Designing a nanobody against a PTS EIIA type-4 domain-containing protein

A lone histidine sits in a loop of the binding site on the target, a PTS EIIA type-4 domain-containing protein. Neighbouring loops and helices complete the surface that faces the binder, a nanobody. All structures here are computed, and each reported effect rests on a model's assessment of the interface, not on a measurement.

Target sequence: MNFILAGHGNIAIEMKKSIEMIAGEYTNLHAITFQLGEGIETLKDKYLKIISQSTEQPFIIITDIFSGSPYNAAAMLAMQNGNIEVISGLSLPLCLALLHIDYSSINLEETFEQLNDMKADFIKSFSQLSKNIAKHEEF

Starting nanobody: QVQLQESGGGLVQPGGSLRLSCAASGDFSSITFVGWYRQSPGKQRELVATIDSDGDTAHVYSVKGRFTISRENAKNAWYLQMNSLKPEDTGVYYCHANDRRDRSSWGQGTQVTVSS

Folding the sequences together gives this model.
């Protein structure tokens, strides 16, 4: 499975470094930038440059903001290529979870559902956990 | 920032047609990308059709050949022509735009219902 991280500014580059700090280096983990003055066509070209190097291989593109230009550019490519999946909400826990999925047992479109209950672990609130602990101590 | 207003939704029988309109106001000269999203009952919003500043369009496979996105520069308006409508096309349709700083603007949505 191949991964492309994308987000505004340098966030994807730094996310790759943070992933590799925890999980070691990956040859199938790519990151692209999105700088002020760039547009949808620039993003599509950056994605296609990476994808063209690994023909017939599936890609998961992980973007920062839903409906942002990194997402929209990736979605335009996925509309025409069934070997591309797009997931928004770039974060270290999301990326680590996606890297550990056994893709040999699932179709690409099942990737998001494969995260299942792990999605609840990506974002937590101290104040909400304190309230929920009081309610759920009897379980 | 840009403000968007959709119109043209309604109730239509299967096989019918609707034309959705999206009118922009405010700082619409900064728009670089426009997309139509839809939210079907019990689902999240999905991108359906797009047009960029060069006029290049894309459509999801399920609507290709039935829906056409277009732009009218003189009116600062975008359209989604929907032909051969199916019950699966039922949902709230949102106009979405990105500006040069990639700020998102959304309309309030227009309901499309395809039912006999």
């Amino acid at each position: 499975m191949n991964f492309i991280l994308a987000g505004h500014g340098n966030i994807a580059i730094e996310m790759k470094k943070s992933i590799e700090m925890i999980a070691g280096e990956y040859t199938n983990l790519h990151a692209i930038t999105f700088q002020l003055g760039e547009g949808i066509e620039t993003l599509k070209d950056k994605y296609l440059k990476i994808i063209s190097q690994s023909t017939e291989q599936p890609f998961i593109i992980i973007t920062d903001i839903f409906s942002g230009s990194p997402y929209n550019a990736a979605a335009m490519l996925a509309m025409q290529n069934g070997n591309i999946e797009v997931i928004s909400g770039l974060s270290l826990p999301l990326c680590l979870a996606l890297l550990h999925i056994d893709y040999s047992s699932i179709n690409l479109e099942e990737t998001f559902e494969q995260l299942n209950d792990m999605k609840a672990d990506f974002i937590k609130s101290f104040s909400q956990l304190s309230k929920n602990i009081a309610k759920h101590e009897e379980f | 920032q840009v403000q968007l207003q959709e119109s043209g939704g309604g109730l239509v029988q299967p096989g019918g047609s609707l034309r959705l309109s999206c009118a922009a106001s405010g700082d619409f000269s900064s728009i670089t990308f426009v997309g139509w999203y839809r939210q079907s009952p019990g689902k999240q919003r999905e991108l359906v059709a797009t047009i960029d500043s060069d006029g290049d369009t894309a459509h999801v496979y399920s609507v290709k050949g039935r829906f056409t996105i277009s732009r009218e520069n003189a009116k600062n308006a975008w359209y989604l022509q929907m032909n051969s409508l199916k019950p699966e096309d039922t949902g709230v349709y949102y106009c979405h735009a990105n500006d040069r700083r990639d700020r998102s603007s959304w309309g309030q949505g227009t309901q499309v219902t395809v039912s006999s």

Residues are numbered sequentially along each chain, not by an antibody scheme. Every substitution is in the nanobody and is made on the baseline, the best design so far.

Q: The first design combines Thr50Ile in CDR2 with Asn98Phe in CDR3. Thr50 grazes target Met76, while Asn98 hydrogen-bonds to the target's Ser67 backbone and Asn72. How does its predicted affinity compare with the starting baseline's?

A: It falls far short. Ile50 packs against target Asn72, Met76 and Met79, and Phe98 trades the hydrogen bonds for contact with Ser67 and Gly68. The ring may be too bulky beside this loop, although either substitution could be responsible.

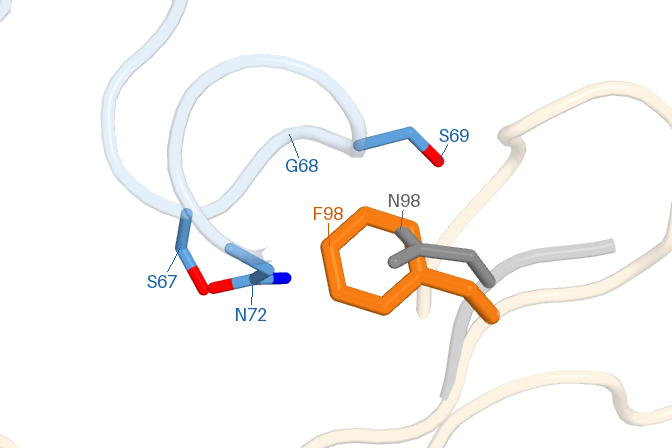
Asn98Phe is shown with the old side chain in gray, the new one in orange, and target Ser67, Gly68, Ser69 and Asn72 in blue. Only one of the repeated predictions is pictured each time, with dashes for its possible hydrogen bonds; the text goes by what most predictions agree on, which may be fewer bonds.

Q: Phe28Tyr changes a CDR1 residue with no steady target contact, and Asn98Gln lengthens the amide bonded to target Ser67 and Asn72. Is this design predicted to be a poorer binder than the baseline?

A: Yes, a poorer one. Tyr28 also finds no steady partner, and Gln98 keeps only the bond to the Ser67 backbone. The longer amide may fit less well, but its effect is not isolated.

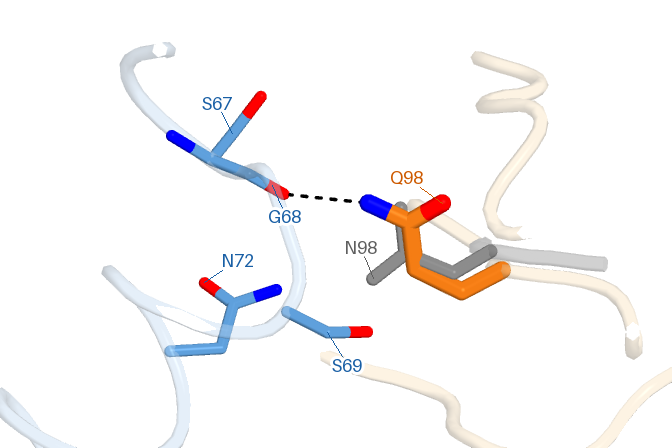
Asn98Gln is shown with target Ser67, Gly68, Ser69 and Asn72.

Q: Ser104Trp replaces a CDR3 serine that hydrogen-bonds to target Ser67. How should it rank against the baseline in predicted binding?

A: About level, and it is not kept. Trp104 only brushes target Ile65, Phe66 and Ser67, while binder Tyr37 and Trp106 lose contacts. The serine's hydrogen bond appears dispensable.

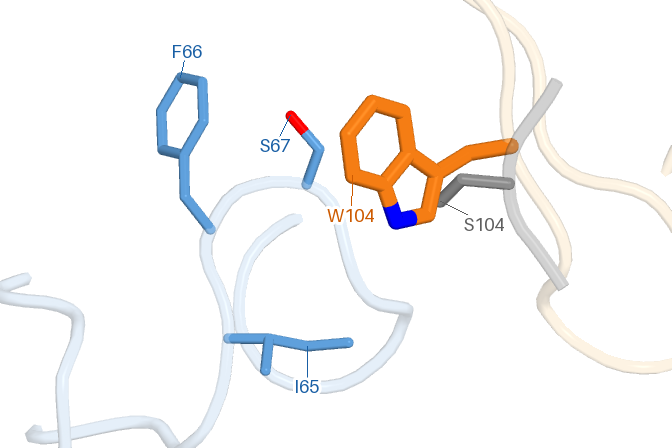
Ser104Trp is shown with target Ile65, Phe66 and Ser67.

Q: His59Phe alters a CDR2 residue in faint contact with target Met79. How does its modelled affinity compare with the baseline's?

A: It outperforms the baseline and is carried forward. Phe59 still only grazes Met79, and binder Val60 loses its packing there, so the contacts do not explain the gain.

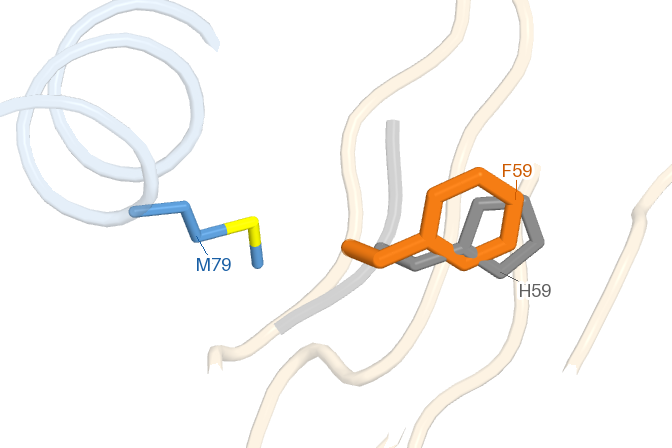
His59Phe is shown with target Met79.

Q: This design pairs Asn98Gln with Ser104Asp. Both original residues hydrogen-bond to target Ser67, and Asn98 also to Asn72. Is it expected to bind more poorly than the baseline?

A: Yes, far more poorly. Yet Gln98 bonds to the target's Ser67 backbone, Ser69 and Asn72 and lies against Gly68, while Asp104 still bonds to Ser67. Extra length at 98, negative charge at 104, or both may outweigh these bonds.

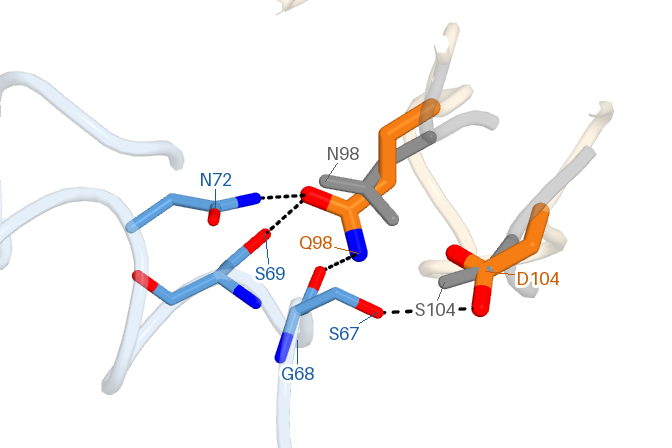
Asn98Gln and Ser104Asp are shown with target Ser67, Gly68, Ser69 and Asn72.

Q: Ser104Glu alone replaces the serine bonded to target Ser67. Where does it rank in predicted binding?

A: Below the baseline, although Glu104 also bonds to Ser67. Since bulky tryptophan is tolerated here, charge is a likelier cause than size, perhaps because a carboxylate is costly to strip of water.

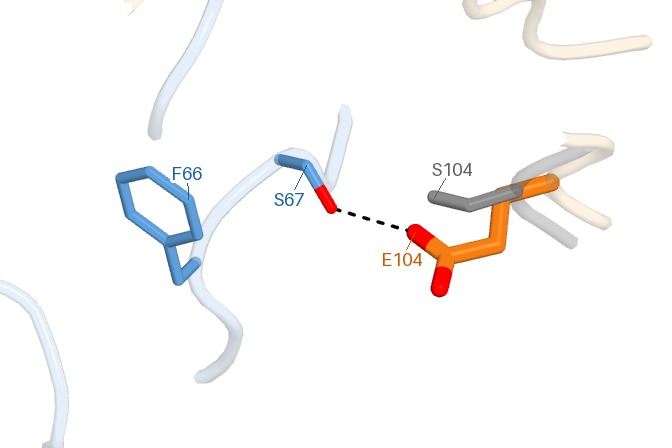
Ser104Glu is shown with target Phe66 and Ser67.

Q: Ser53Tyr comes with Asp102Tyr. Ser53 in CDR2 hydrogen-bonds to target Glu41. Asp102 in CDR3 bonds to target His8 and Ser69 and nestles against Phe34 and Gly68. How does the computed affinity compare with the baseline's?

A: It falls far short. Tyr53 merely rests against Glu41. Tyr102 gives up His8 and Ser69, instead touching target Phe34 and Leu36 and bonding to the backbone of Gln35, Gly37 and Glu38. Losing the aspartate's compact polar network is a plausible cause, though the lost Glu41 bonds may also count.

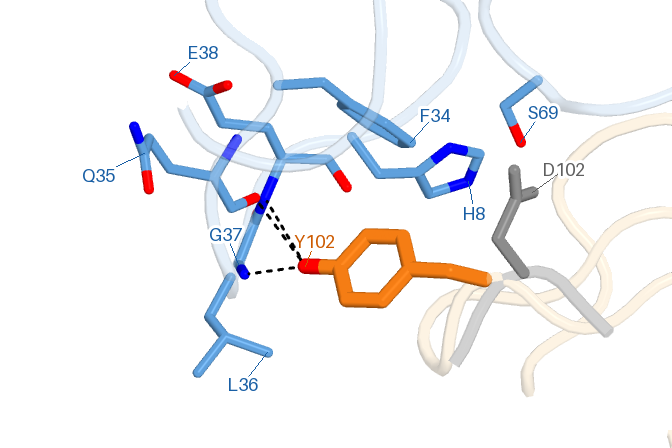
Asp102Tyr is shown with target His8, Phe34, Gln35, Leu36, Gly37, Glu38 and Ser69.

Q: Val34Ile changes a CDR1 residue without steady target contact, and Asp54Ser replaces a CDR2 acid lying against target Glu41. Is this design a poorer predicted binder than the baseline?

A: No, it is a better one, and both substitutions are kept. Ile34 stays out of steady contact, Ser54 makes a backbone hydrogen bond to Glu41, and binder Asp52, Ala58 and Val60 gain packing against target Met76 or Met79. Relief of charge repulsion probably helps, but Ile34 could contribute indirectly.

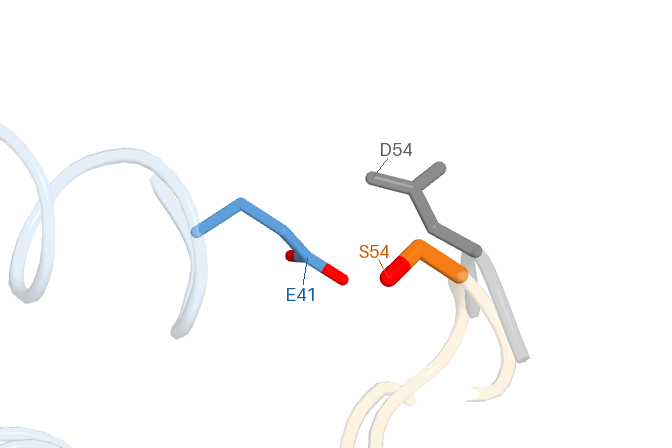
Asp54Ser is shown with target Glu41.

Q: His96Asn replaces a CDR3 histidine that leans on target Ser67 and bonds to its backbone. How should it rank in modelled binding?

A: Level with the baseline, which stays unchanged. Asn96 bonds to target Asn72 instead, which may be an even trade.

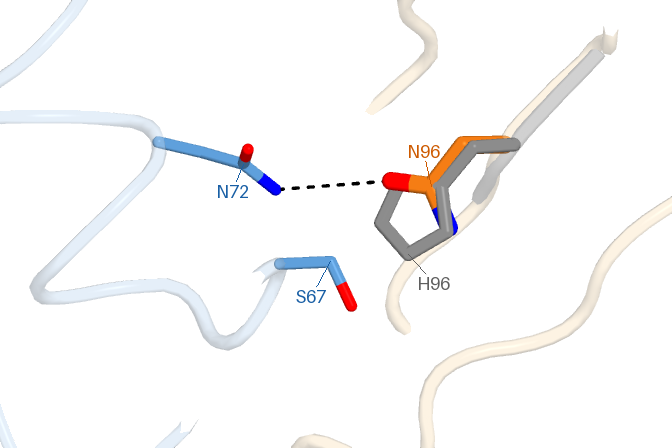
His96Asn is shown with target Ser67 and Asn72.

Q: Phe59Tyr adds a hydroxyl to the ring that grazes target Met79. How does its predicted affinity compare?

A: It matches the baseline closely and is not adopted. Tyr59 likewise only skims Met79, so the hydroxyl seems to matter little. Elsewhere, binder His96 gains a bond to target Asn72, while binder Asp52 and Ser53 lose contacts.

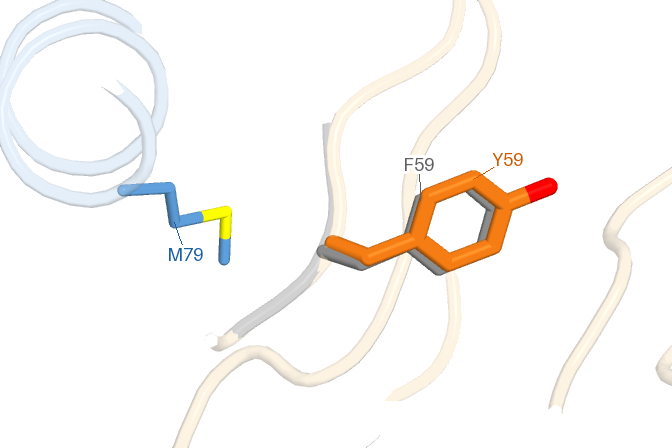
Phe59Tyr is shown with target Met79.

Q: Phe33Leu is paired with Asn98Ser. Phe33 in CDR1 packs against target Ile40, Asn72 and Met76, and Asn98 bonds to target Ser67 and Asn72. Is binding predicted to be poorer than the baseline's?

A: Yes, poorer. Leu33 has no steady target contact, and Ser98 scarcely reaches target Ser69. Both smaller side chains may leave gaps, and their effects cannot be separated.

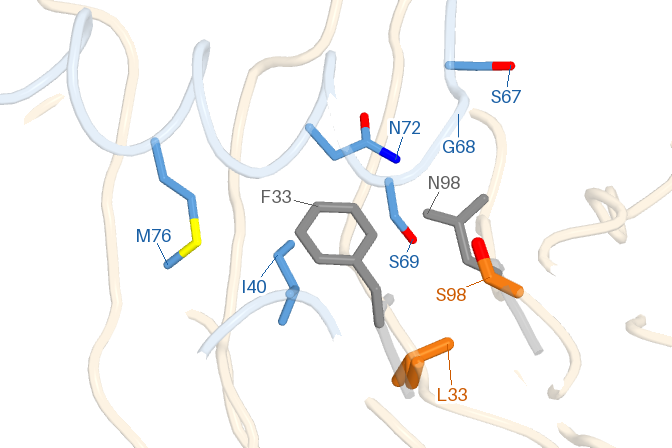
Asn98Ser and Phe33Leu are shown with target Ile40, Ser67, Gly68, Ser69, Asn72 and Met76.

Q: Phe33Thr removes the same ring from target Ile40, Asn72 and Met76, while Ser53Lys replaces the serine bonded to target Glu41. Where does this design rank in computed binding?

A: Below the baseline. Thr33 reaches only Ile40, and Lys53 hardly meets Glu41 despite its opposite charge. Lost packing, lost hydrogen bonds or both could account for this.

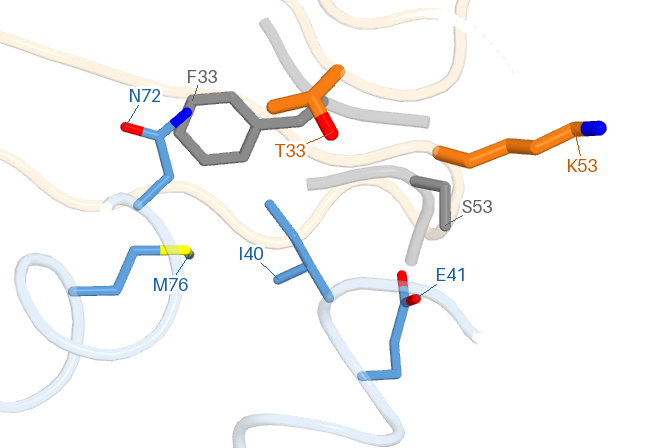
Phe33Thr and Ser53Lys are shown with target Ile40, Glu41, Asn72 and Met76.

Q: Thr32Ser accompanies Thr50Pro. Thr32 in CDR1 brushes target Ile40, and Thr50 now rests against target Met76. How does the expected affinity compare with the baseline's?

A: It outperforms the baseline, and both substitutions are carried forward. Ser32 still brushes Ile40, while Pro50 covers Met76 and Met79. Binder Leu47 and Asp52 gain packing, though His96 and Ser104 lose bonds to target Ser67. Proline's nonpolar ring may suit the methionines, but neither substitution is tested alone.

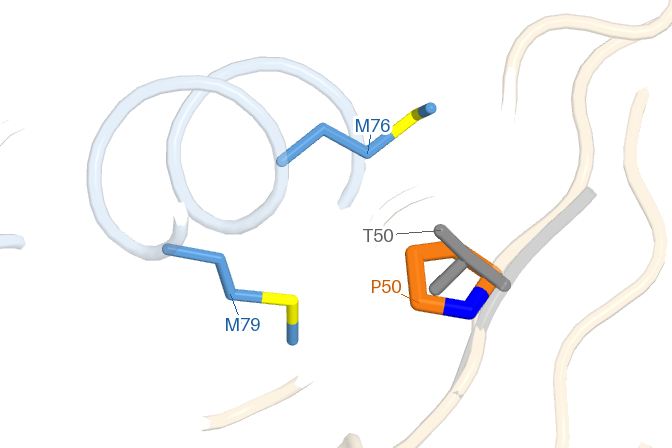
Thr50Pro is shown with target Met76 and Met79.

Q: Phe33Arg alone replaces the ring now lying against target Ile40 and Asn72. Is it a poorer predicted binder than the baseline?

A: Yes, it is. Arg33 touches and hydrogen-bonds to Asn72 but leaves Ile40, and binder Asn98 loses its own bond to Asn72. The salt bridge from binder Asp56 to target Lys44 also disappears. A flexible, charged chain probably covers this patch less well than a flat ring.

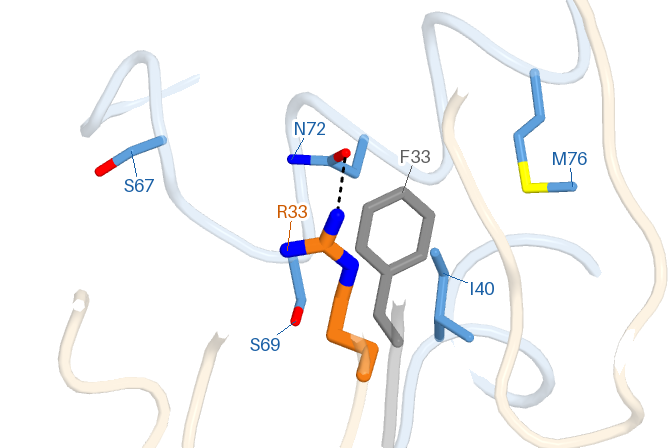
Phe33Arg is shown with target Ile40, Ser67, Ser69, Asn72 and Met76.

Q: Asn98Leu swaps the amide bonded to target Ser67 and Asn72 for a nonpolar group. How should it rank in predicted binding?

A: Level with the baseline, so Asn98 stays. Leu98 loses the hydrogen bonds but packs against target Gly68 and Ser69. Leucine resembles asparagine in shape, suggesting that fit matters more here than polarity.

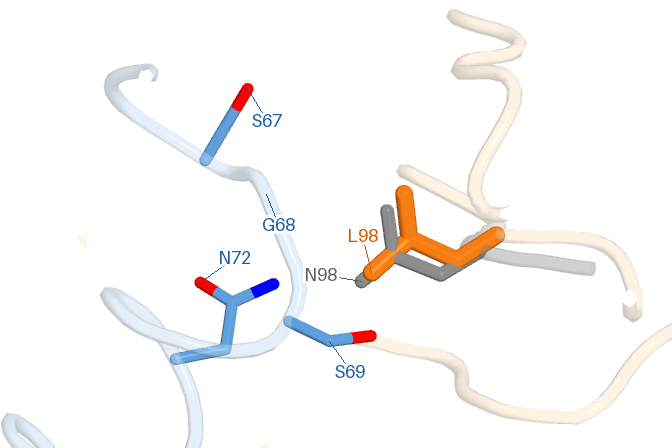
Asn98Leu is shown with target Ser67, Gly68, Ser69 and Asn72.

The best design overall carries Thr32Ser, Val34Ile, Thr50Pro, Asp54Ser and His59Phe. It is predicted to bind far better than the starting nanobody, with a confidently modelled interface.

Final sequence: QVQLQESGGGLVQPGGSLRLSCAASGDFSSISFIGWYRQSPGKQRELVAPIDSSGDTAFVYSVKGRFTISRENAKNAWYLQMNSLKPEDTGVYYCHANDRRDRSSWGQGTQVTVSS

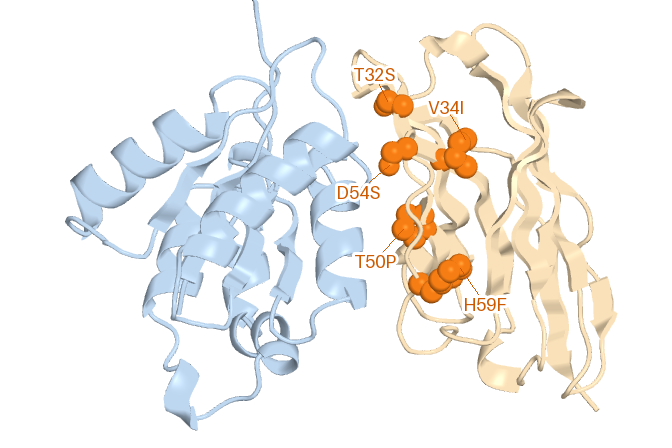
The final complex is shown with the target in pale blue, the binder in pale orange, and side chains that differ from the start as orange spheres.

Against the target's loops, the predictions favor keeping binder Asp102, a short acid bonded to target His8 and Ser69, while binder Tyr37, His96 and Trp106 surround target Ser67. Binder position 98 appears to suit asparagine or the similarly sized leucine. Designs with larger or smaller residues there fare worse, though each also carries another substitution. Position 104 tolerates bulk, but an acid there is best avoided.

Against the helices, the predictions favor an aromatic Phe33 over target Ile40 and Asn72, and nonpolar Leu47, Pro50, Ala58 and Val60 around target Met76 and Met79. Phenylalanine or tyrosine is preferred at binder position 59, for reasons the contacts leave unclear. Binder Asp52 and Asp56 form salt bridges with target Lys44. Beside target Glu41, the favored designs have small, neutral serines at 53 and 54, avoiding a large side chain at the former and a negative charge at the latter.